# A nanobody against a MIP18 family-like domain

A phenylalanine on a helix is the landmark of this site on the MIP18 family-like domain-containing protein. Beside it lies a loop carrying proline, glutamate and glycine, and the starting nanobody spanned both. All structures and binding effects here are computational predictions, with no experimental measurements behind them.

Target: MVTVDEVTRELEKVVDPEIGLPITEMHLVDEIDIKEDGILFIRYHLTAPFCPPIFAEDIGMNIRQLTSKLDGVKKVTVILHGHALANEINQRVNPDYTPPPSP

Starting nanobody: DVQLQASGGGSVQAGGSLRLSCVASQNILDLTFIGWYRQVPGSQRERVALILSHGIDYAGSVEGRFTISRDNAKNSIYLQMNNLKPEDSAVYYCRAYYNRNYWGQGTQVTVSS

In silico complex, binder last:
Amino acid sequence: MVTVDEVTRELEKVVDPEIGLPITEMHLVDEIDIKEDGILFIRYHLTAPFCPPIFAEDIGMNIRQLTSKLDGVKKVTVILHGHALANEINQRVNPDYTPPPSP
Amino acid sequence: DVQLQASGGGSVQAGGSLRLSCVASQNILDLTFIGWYRQVPGSQRERVALILSHGIDYAGSVEGRFTISRDNAKNSIYLQMNNLKPEDSAVYYCRAYYNRNYWGQGTQVTVSS
């Protein structure tokens, strides 16, 4: 069964390209939720709501790809929150993402 | 450790072109990202172009005029700079991340009006 320590070690490889530090050192990872059936849920934020969308997307993709390779992981969902384009980025990072309805 | 060797700078008139090269001592496929920054004296280095795992980023001031590319067999990246302007004059640095940030030596680009 995958552990929080194994997930965290992979997340330490994910770097914010603007700052040049691991997202774990920058405290950008808000939630790591590991389900018994190998479903992993990771929530993150960035330092500002208008950080370049390409950086936000790159970070989310790296989180998903690196953690998906861990033994015992069947699916990873990676959710960005607090960004102006969070819904669009989450759709690109997660193939089955359904954004909240517009008001 | 990653060593980065930048070259290709020079002097051109406005409207001209230059091509910068950066050779990495390590397989560039193992790098988290690699790209170009530039600096004028008295200012901080600014991002010019960056190859990410999932895309390419350009600064707005160079988009459409500069193109970053890579040659994995030669462990190199290039910056093709077209329609150069005097404000593009700077020292250009190659940057990569592997386990920390690495910077190459700069190469001077001078664009005269």

Numbering runs sequentially along each chain, not by an antibody scheme. The binder's CDR2 lay along the target helix bearing I54, F55, D58, M61, N62 and Q65, while CDR1 and CDR3 met the target loop from V15 to P22. Each variant was built on the baseline, the best design so far, and compared with it. Changes always refer to the binder.

## Packing against loop and helix

With Y97M in place in CDR3, predicted binding was much weaker than for the baseline. The tyrosine had rested on target V15, and with methionine no reliable pose emerged. A flexible thioether may have been a poor substitute for that contact.

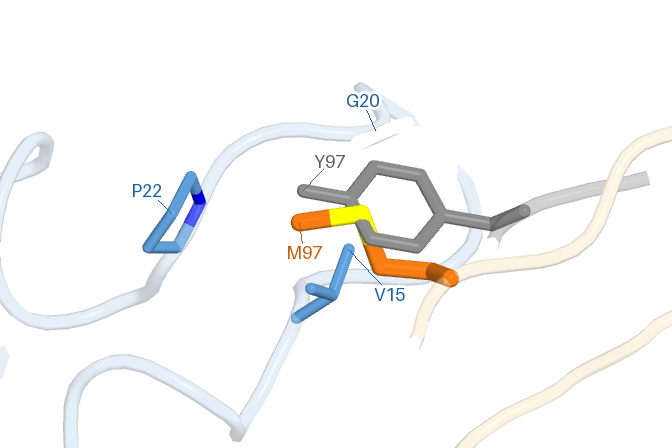
Y97M near target V15, G20 and P22, with the old side chain gray, the new one orange and target residues blue. Each close-up shows one of several predicted models, with close polar atoms joined by dashes; the text counts only contacts that most of the models share.

When L50F and L52F were applied to CDR2, computed binding fell sharply. Both leucines had touched target F55, and L52 also met P17, I54 and D58. The variant could not be placed confidently, perhaps because the rings crowded a snug fit.

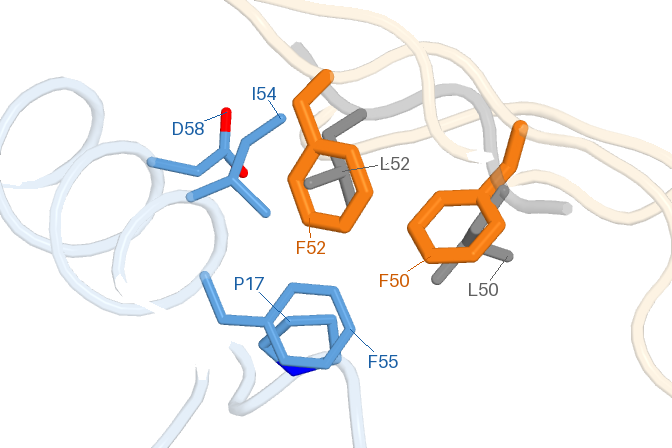
L50F and L52F beside target P17, I54, F55 and D58.

F33G, in CDR1, rendered the binder far less potent in the prediction. Glycine removed the ring that had covered target P17, and no convincing pose remained. Aromatic rings stack well on proline, so this was probably an anchor.

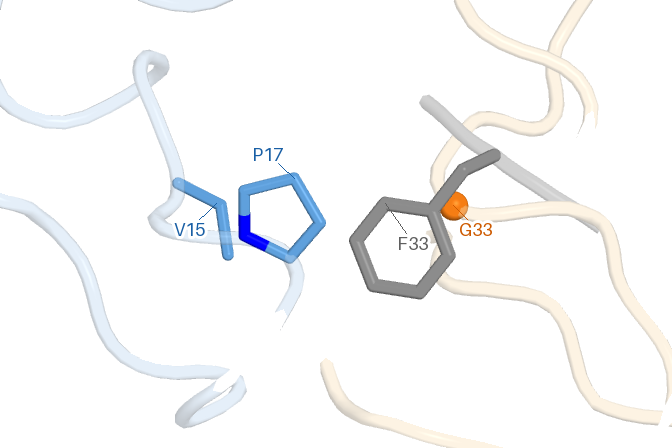
F33G overlaid on the earlier pose, near target V15 and P17.

With D57V in CDR2 and Y97W in place, modelled binding was weaker. Valine kept the aspartate's contacts with target I54 and F55. Tryptophan stayed on target V15 and added a hydrogen bond to the G20 backbone. Polar contacts also appeared elsewhere, so the contacts did not explain the decline.

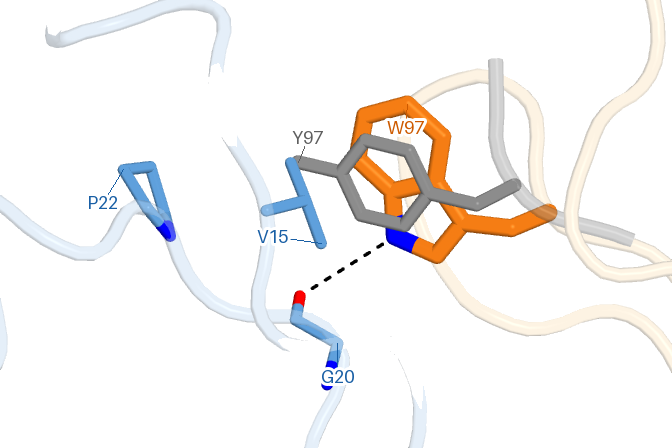
Y97W beside target V15, G20 and P22.

When H54R was applied to CDR2, predicted binding dropped steeply. Histidine had lain against target D58 and M61 while hydrogen bonding to N62 and Q65. Arginine gave no trustworthy pose despite the nearby acid, suggesting that the compact ring mattered more than charge pairing.

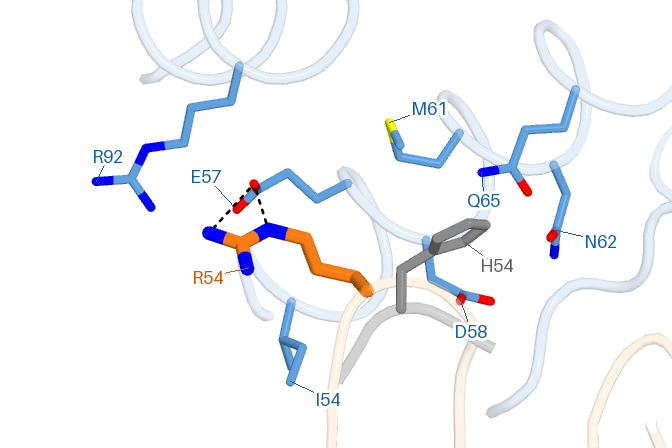
H54R with target D58, M61, N62 and Q65.

## Along the target loop

T32S in CDR1 with N101D in CDR3 left the binder far less potent by computation. T32 had made no lasting contact, and serine only grazed target V15. Aspartate lost the asparagine's hydrogen bond to the target G20 backbone, plausibly because a carboxylate cannot donate to a carbonyl.

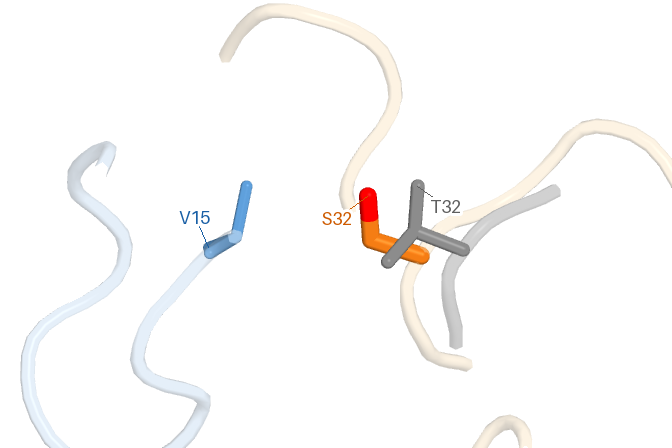
T32S near target V15.

With T32I and N101L in place, predicted binding was stronger, and both entered the baseline. I32 made no lasting contact, while leucine replaced the hydrogen bond to target G20 with packing. Glycine leaves its backbone exposed, which may suit a nonpolar cover.

Elsewhere, framework Y37 gained a hydrogen bond and R47 a salt bridge to target E18. Binder S53 bonded to target N62, while H54 lost its bond to Q65. Neither change could be credited alone.

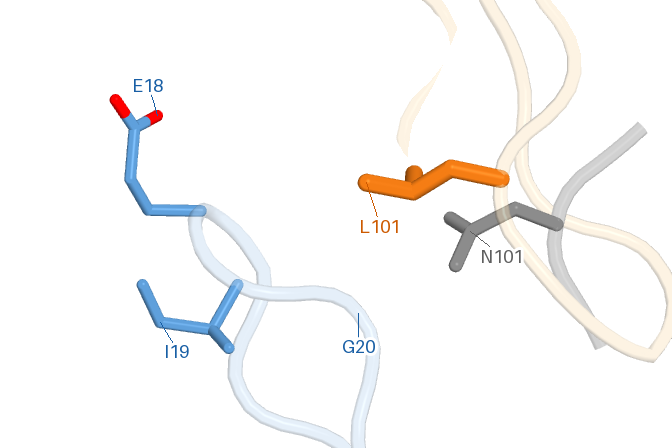
N101L beside target E18, I19 and G20.

## CDR2 and the helix

When L50V was applied, computed binding went down. Leucine had by now touched both target P17 and F55, but valine, apparently too short, held neither. Binder Y37 also lost its bond to target E18.

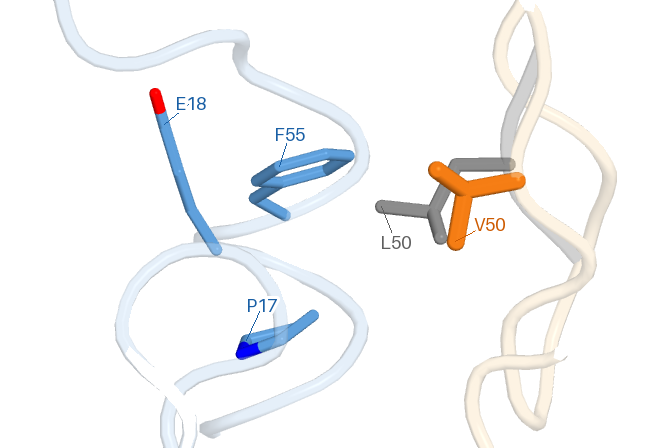
L50V near target P17, E18 and F55.

S53N in CDR2 with Y97R made the binder much less potent in the model. Asparagine added hydrogen bonds to target D58 and packed on M61, but the pose shifted. Arginine lay on target K13 and L66, away from the tyrosine's partners V15 and G20. Binder Y37, L50 and H54 each lost a contact, which probably outweighed the local gains.

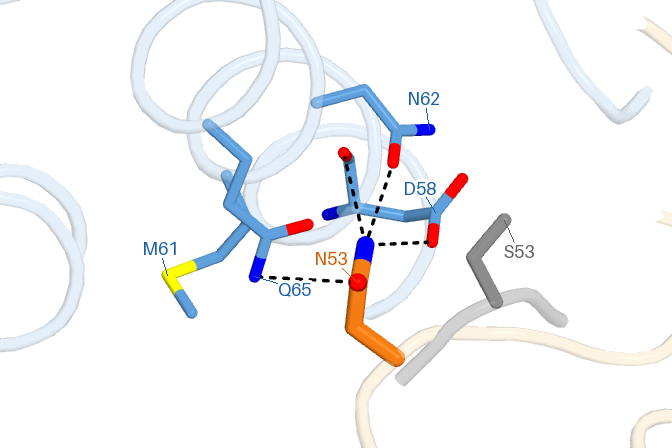
S53N beside target D58, M61, N62 and Q65.

## Across loop and helix

With F33Y in place, modelled binding was stronger, and the change was carried forward. The ring still covered target V15 and P17 and now touched D16. Tyrosine also hydrogen bonded to the target's V15 backbone and D58, so one added hydroxyl seemed to tie loop and helix together.

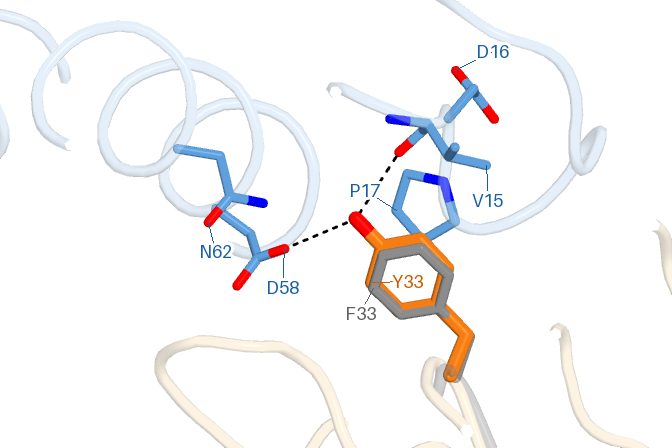
F33Y among target V15, D16, P17, D58 and N62.

When H54D, I56T in CDR2 and Y97R were applied, predicted binding fell heavily. Binder I56 had merely brushed target I54, whereas H54 had gripped the helix and Y97 the loop. No dependable pose was found. Repulsion between the new aspartate and target D58 was one possible cause.

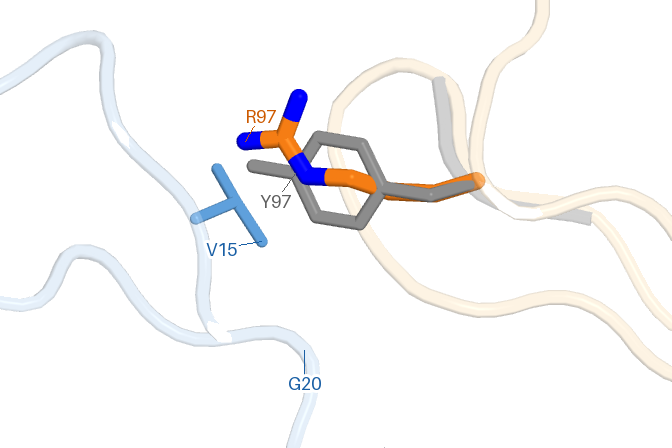
Y97R overlaid on the earlier pose, near target V15 and G20.

D57R with Y97Q rendered the binder far less potent in the prediction. The old residues had packed on target I54 and F55 and on V15 and G20, respectively. Without a reliable pose, neither replacement could be singled out.

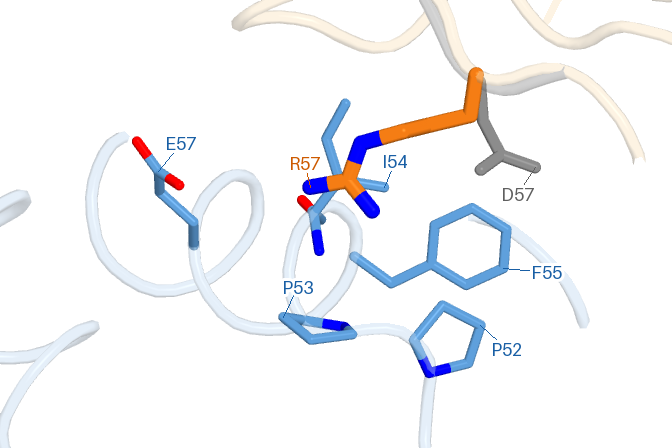
D57R overlaid on the earlier pose, near target P52, I54, F55 and E57.

With L101G in place, computed binding was much weaker. Packing on target G20 vanished, as did the bonds from binder Y37 and R47 to target E18 and from R95 to the P17 backbone. Although binder I32 gained target V15, the leucine appeared to have supported a wider network.

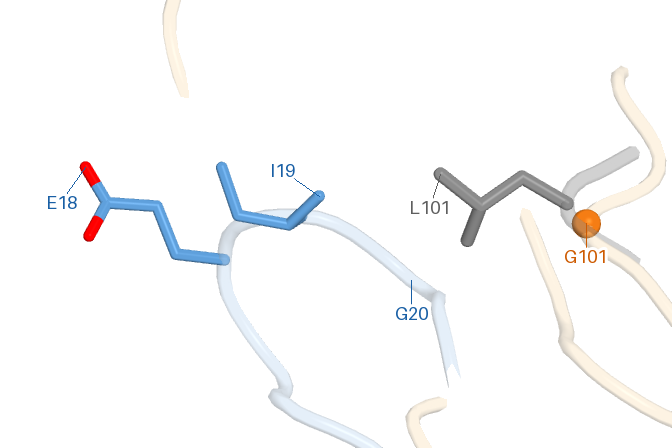
L101G near target E18, I19 and G20.

When Y33V, H54L and D57Y were applied, modelled binding declined sharply. Valine kept only target P17, giving up the tyrosine's hydrogen bonds. Leucine packed on target E57, D58 and M61 but lost the bond to N62. Binder Y57 added target P52 to I54 and F55. The lost polar anchors were a likely cost, though none was isolated.

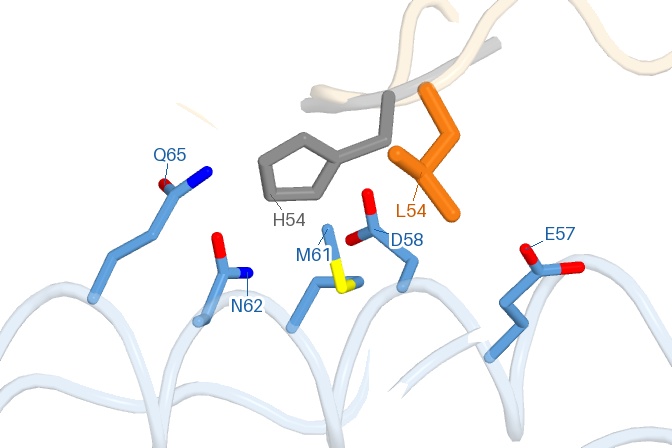
H54L beside target E57, D58, M61, N62 and Q65.

## The flanks and centre of the site

S53N, D57Y and Y97R together rendered the binder more potent by prediction, and all joined the baseline. Asparagine kept the serine's bonds to target D58 and N62 and added packing on N62. Y57 spread over target P52, I54 and F55, a nonpolar patch suited to a ring. Arginine stayed on target V15 and hydrogen bonded to the G20 backbone.

S53N and Y97R had earlier accompanied a shifted pose. Binder Y33, Y57 or both may now have held it steady.

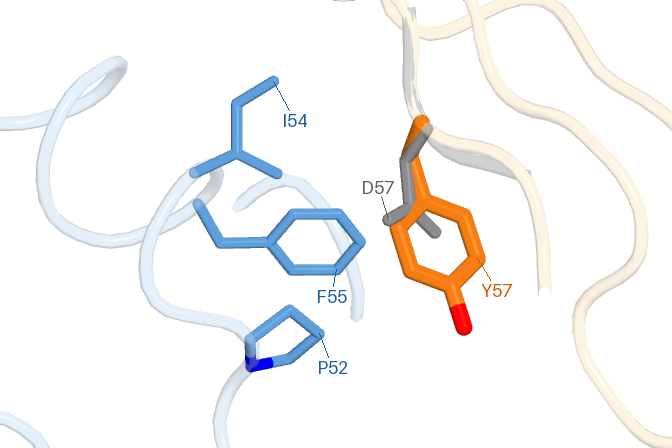
D57Y beside target P52, I54 and F55.

With R95K in place in CDR3, predicted binding was far weaker. Arginine had hydrogen bonded to the backbone of target P17 and E18 and formed a salt bridge with E18. Lysine sustained none of this despite its equal charge, probably for want of the guanidinium's reach and multiple donors.

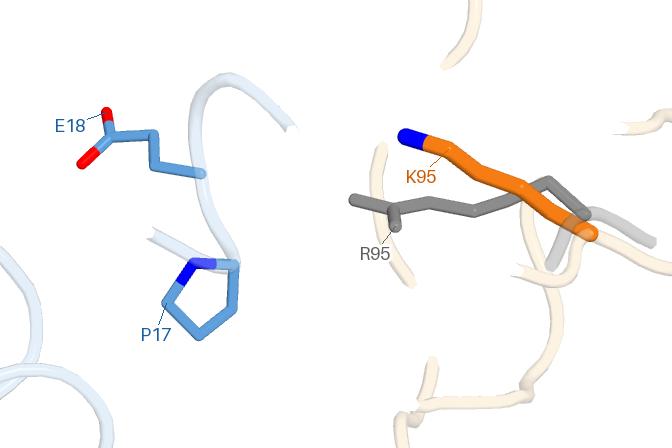
R95K near target P17 and E18.

When Y33E was applied, computed binding dropped greatly. Tyrosine had covered target V15, D16 and P17 and hydrogen bonded to the V15 backbone, D58 and N62. Glutamate yielded no credible pose, plausibly because it removed the ring and placed an acid near the target's aspartates.

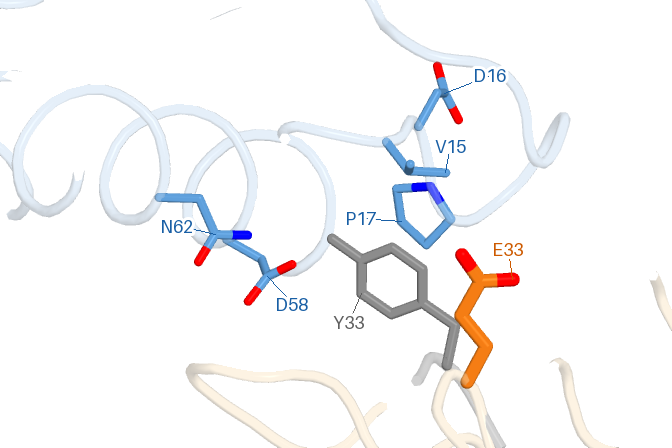
Y33E among target V15, D16, P17, D58 and N62.

## What the target wants

The best design carried T32I, F33Y, S53N, D57Y, Y97R and N101L. It had a confidently modelled interface and was predicted to bind far better than the start.

Final nanobody: DVQLQASGGGSVQAGGSLRLSCVASQNILDLIYIGWYRQVPGSQRERVALILNHGIYYAGSVEGRFTISRDNAKNSIYLQMNNLKPEDSAVYYCRARYNRLYWGQGTQVTVSS

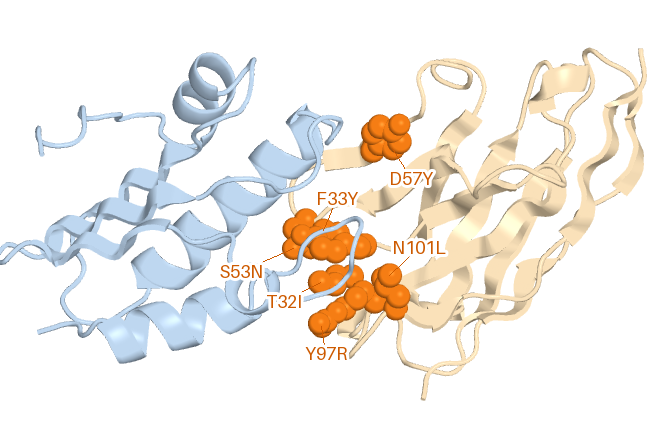
The final complex, with the target pale blue, the binder pale orange and side chains that differ from the start as orange spheres.

At the target loop, the predictions favored binder Y33 over P17, with its hydroxyl reaching the helix, and L101 over I19 and G20. They favored arginine at binder position 95, joining Y37 and R47 around target E18.

At the helix, they favored leucines at binder positions 50 and 52 against target F55, and histidine at 54 against D58, M61 and N62. Binder N53, Y57 and R97 were favored as a set alongside Y33, while the contribution of I32 remained unresolved.

The predictions disfavored losing the ring at binder position 33, shortening 50 or 101, enlarging 50 and 52 together, and using arginine at 54, lysine at 95 or methionine at 97. Every variant that introduced an acid also fared poorly, consistent with a site already carrying D16, E18 and D58.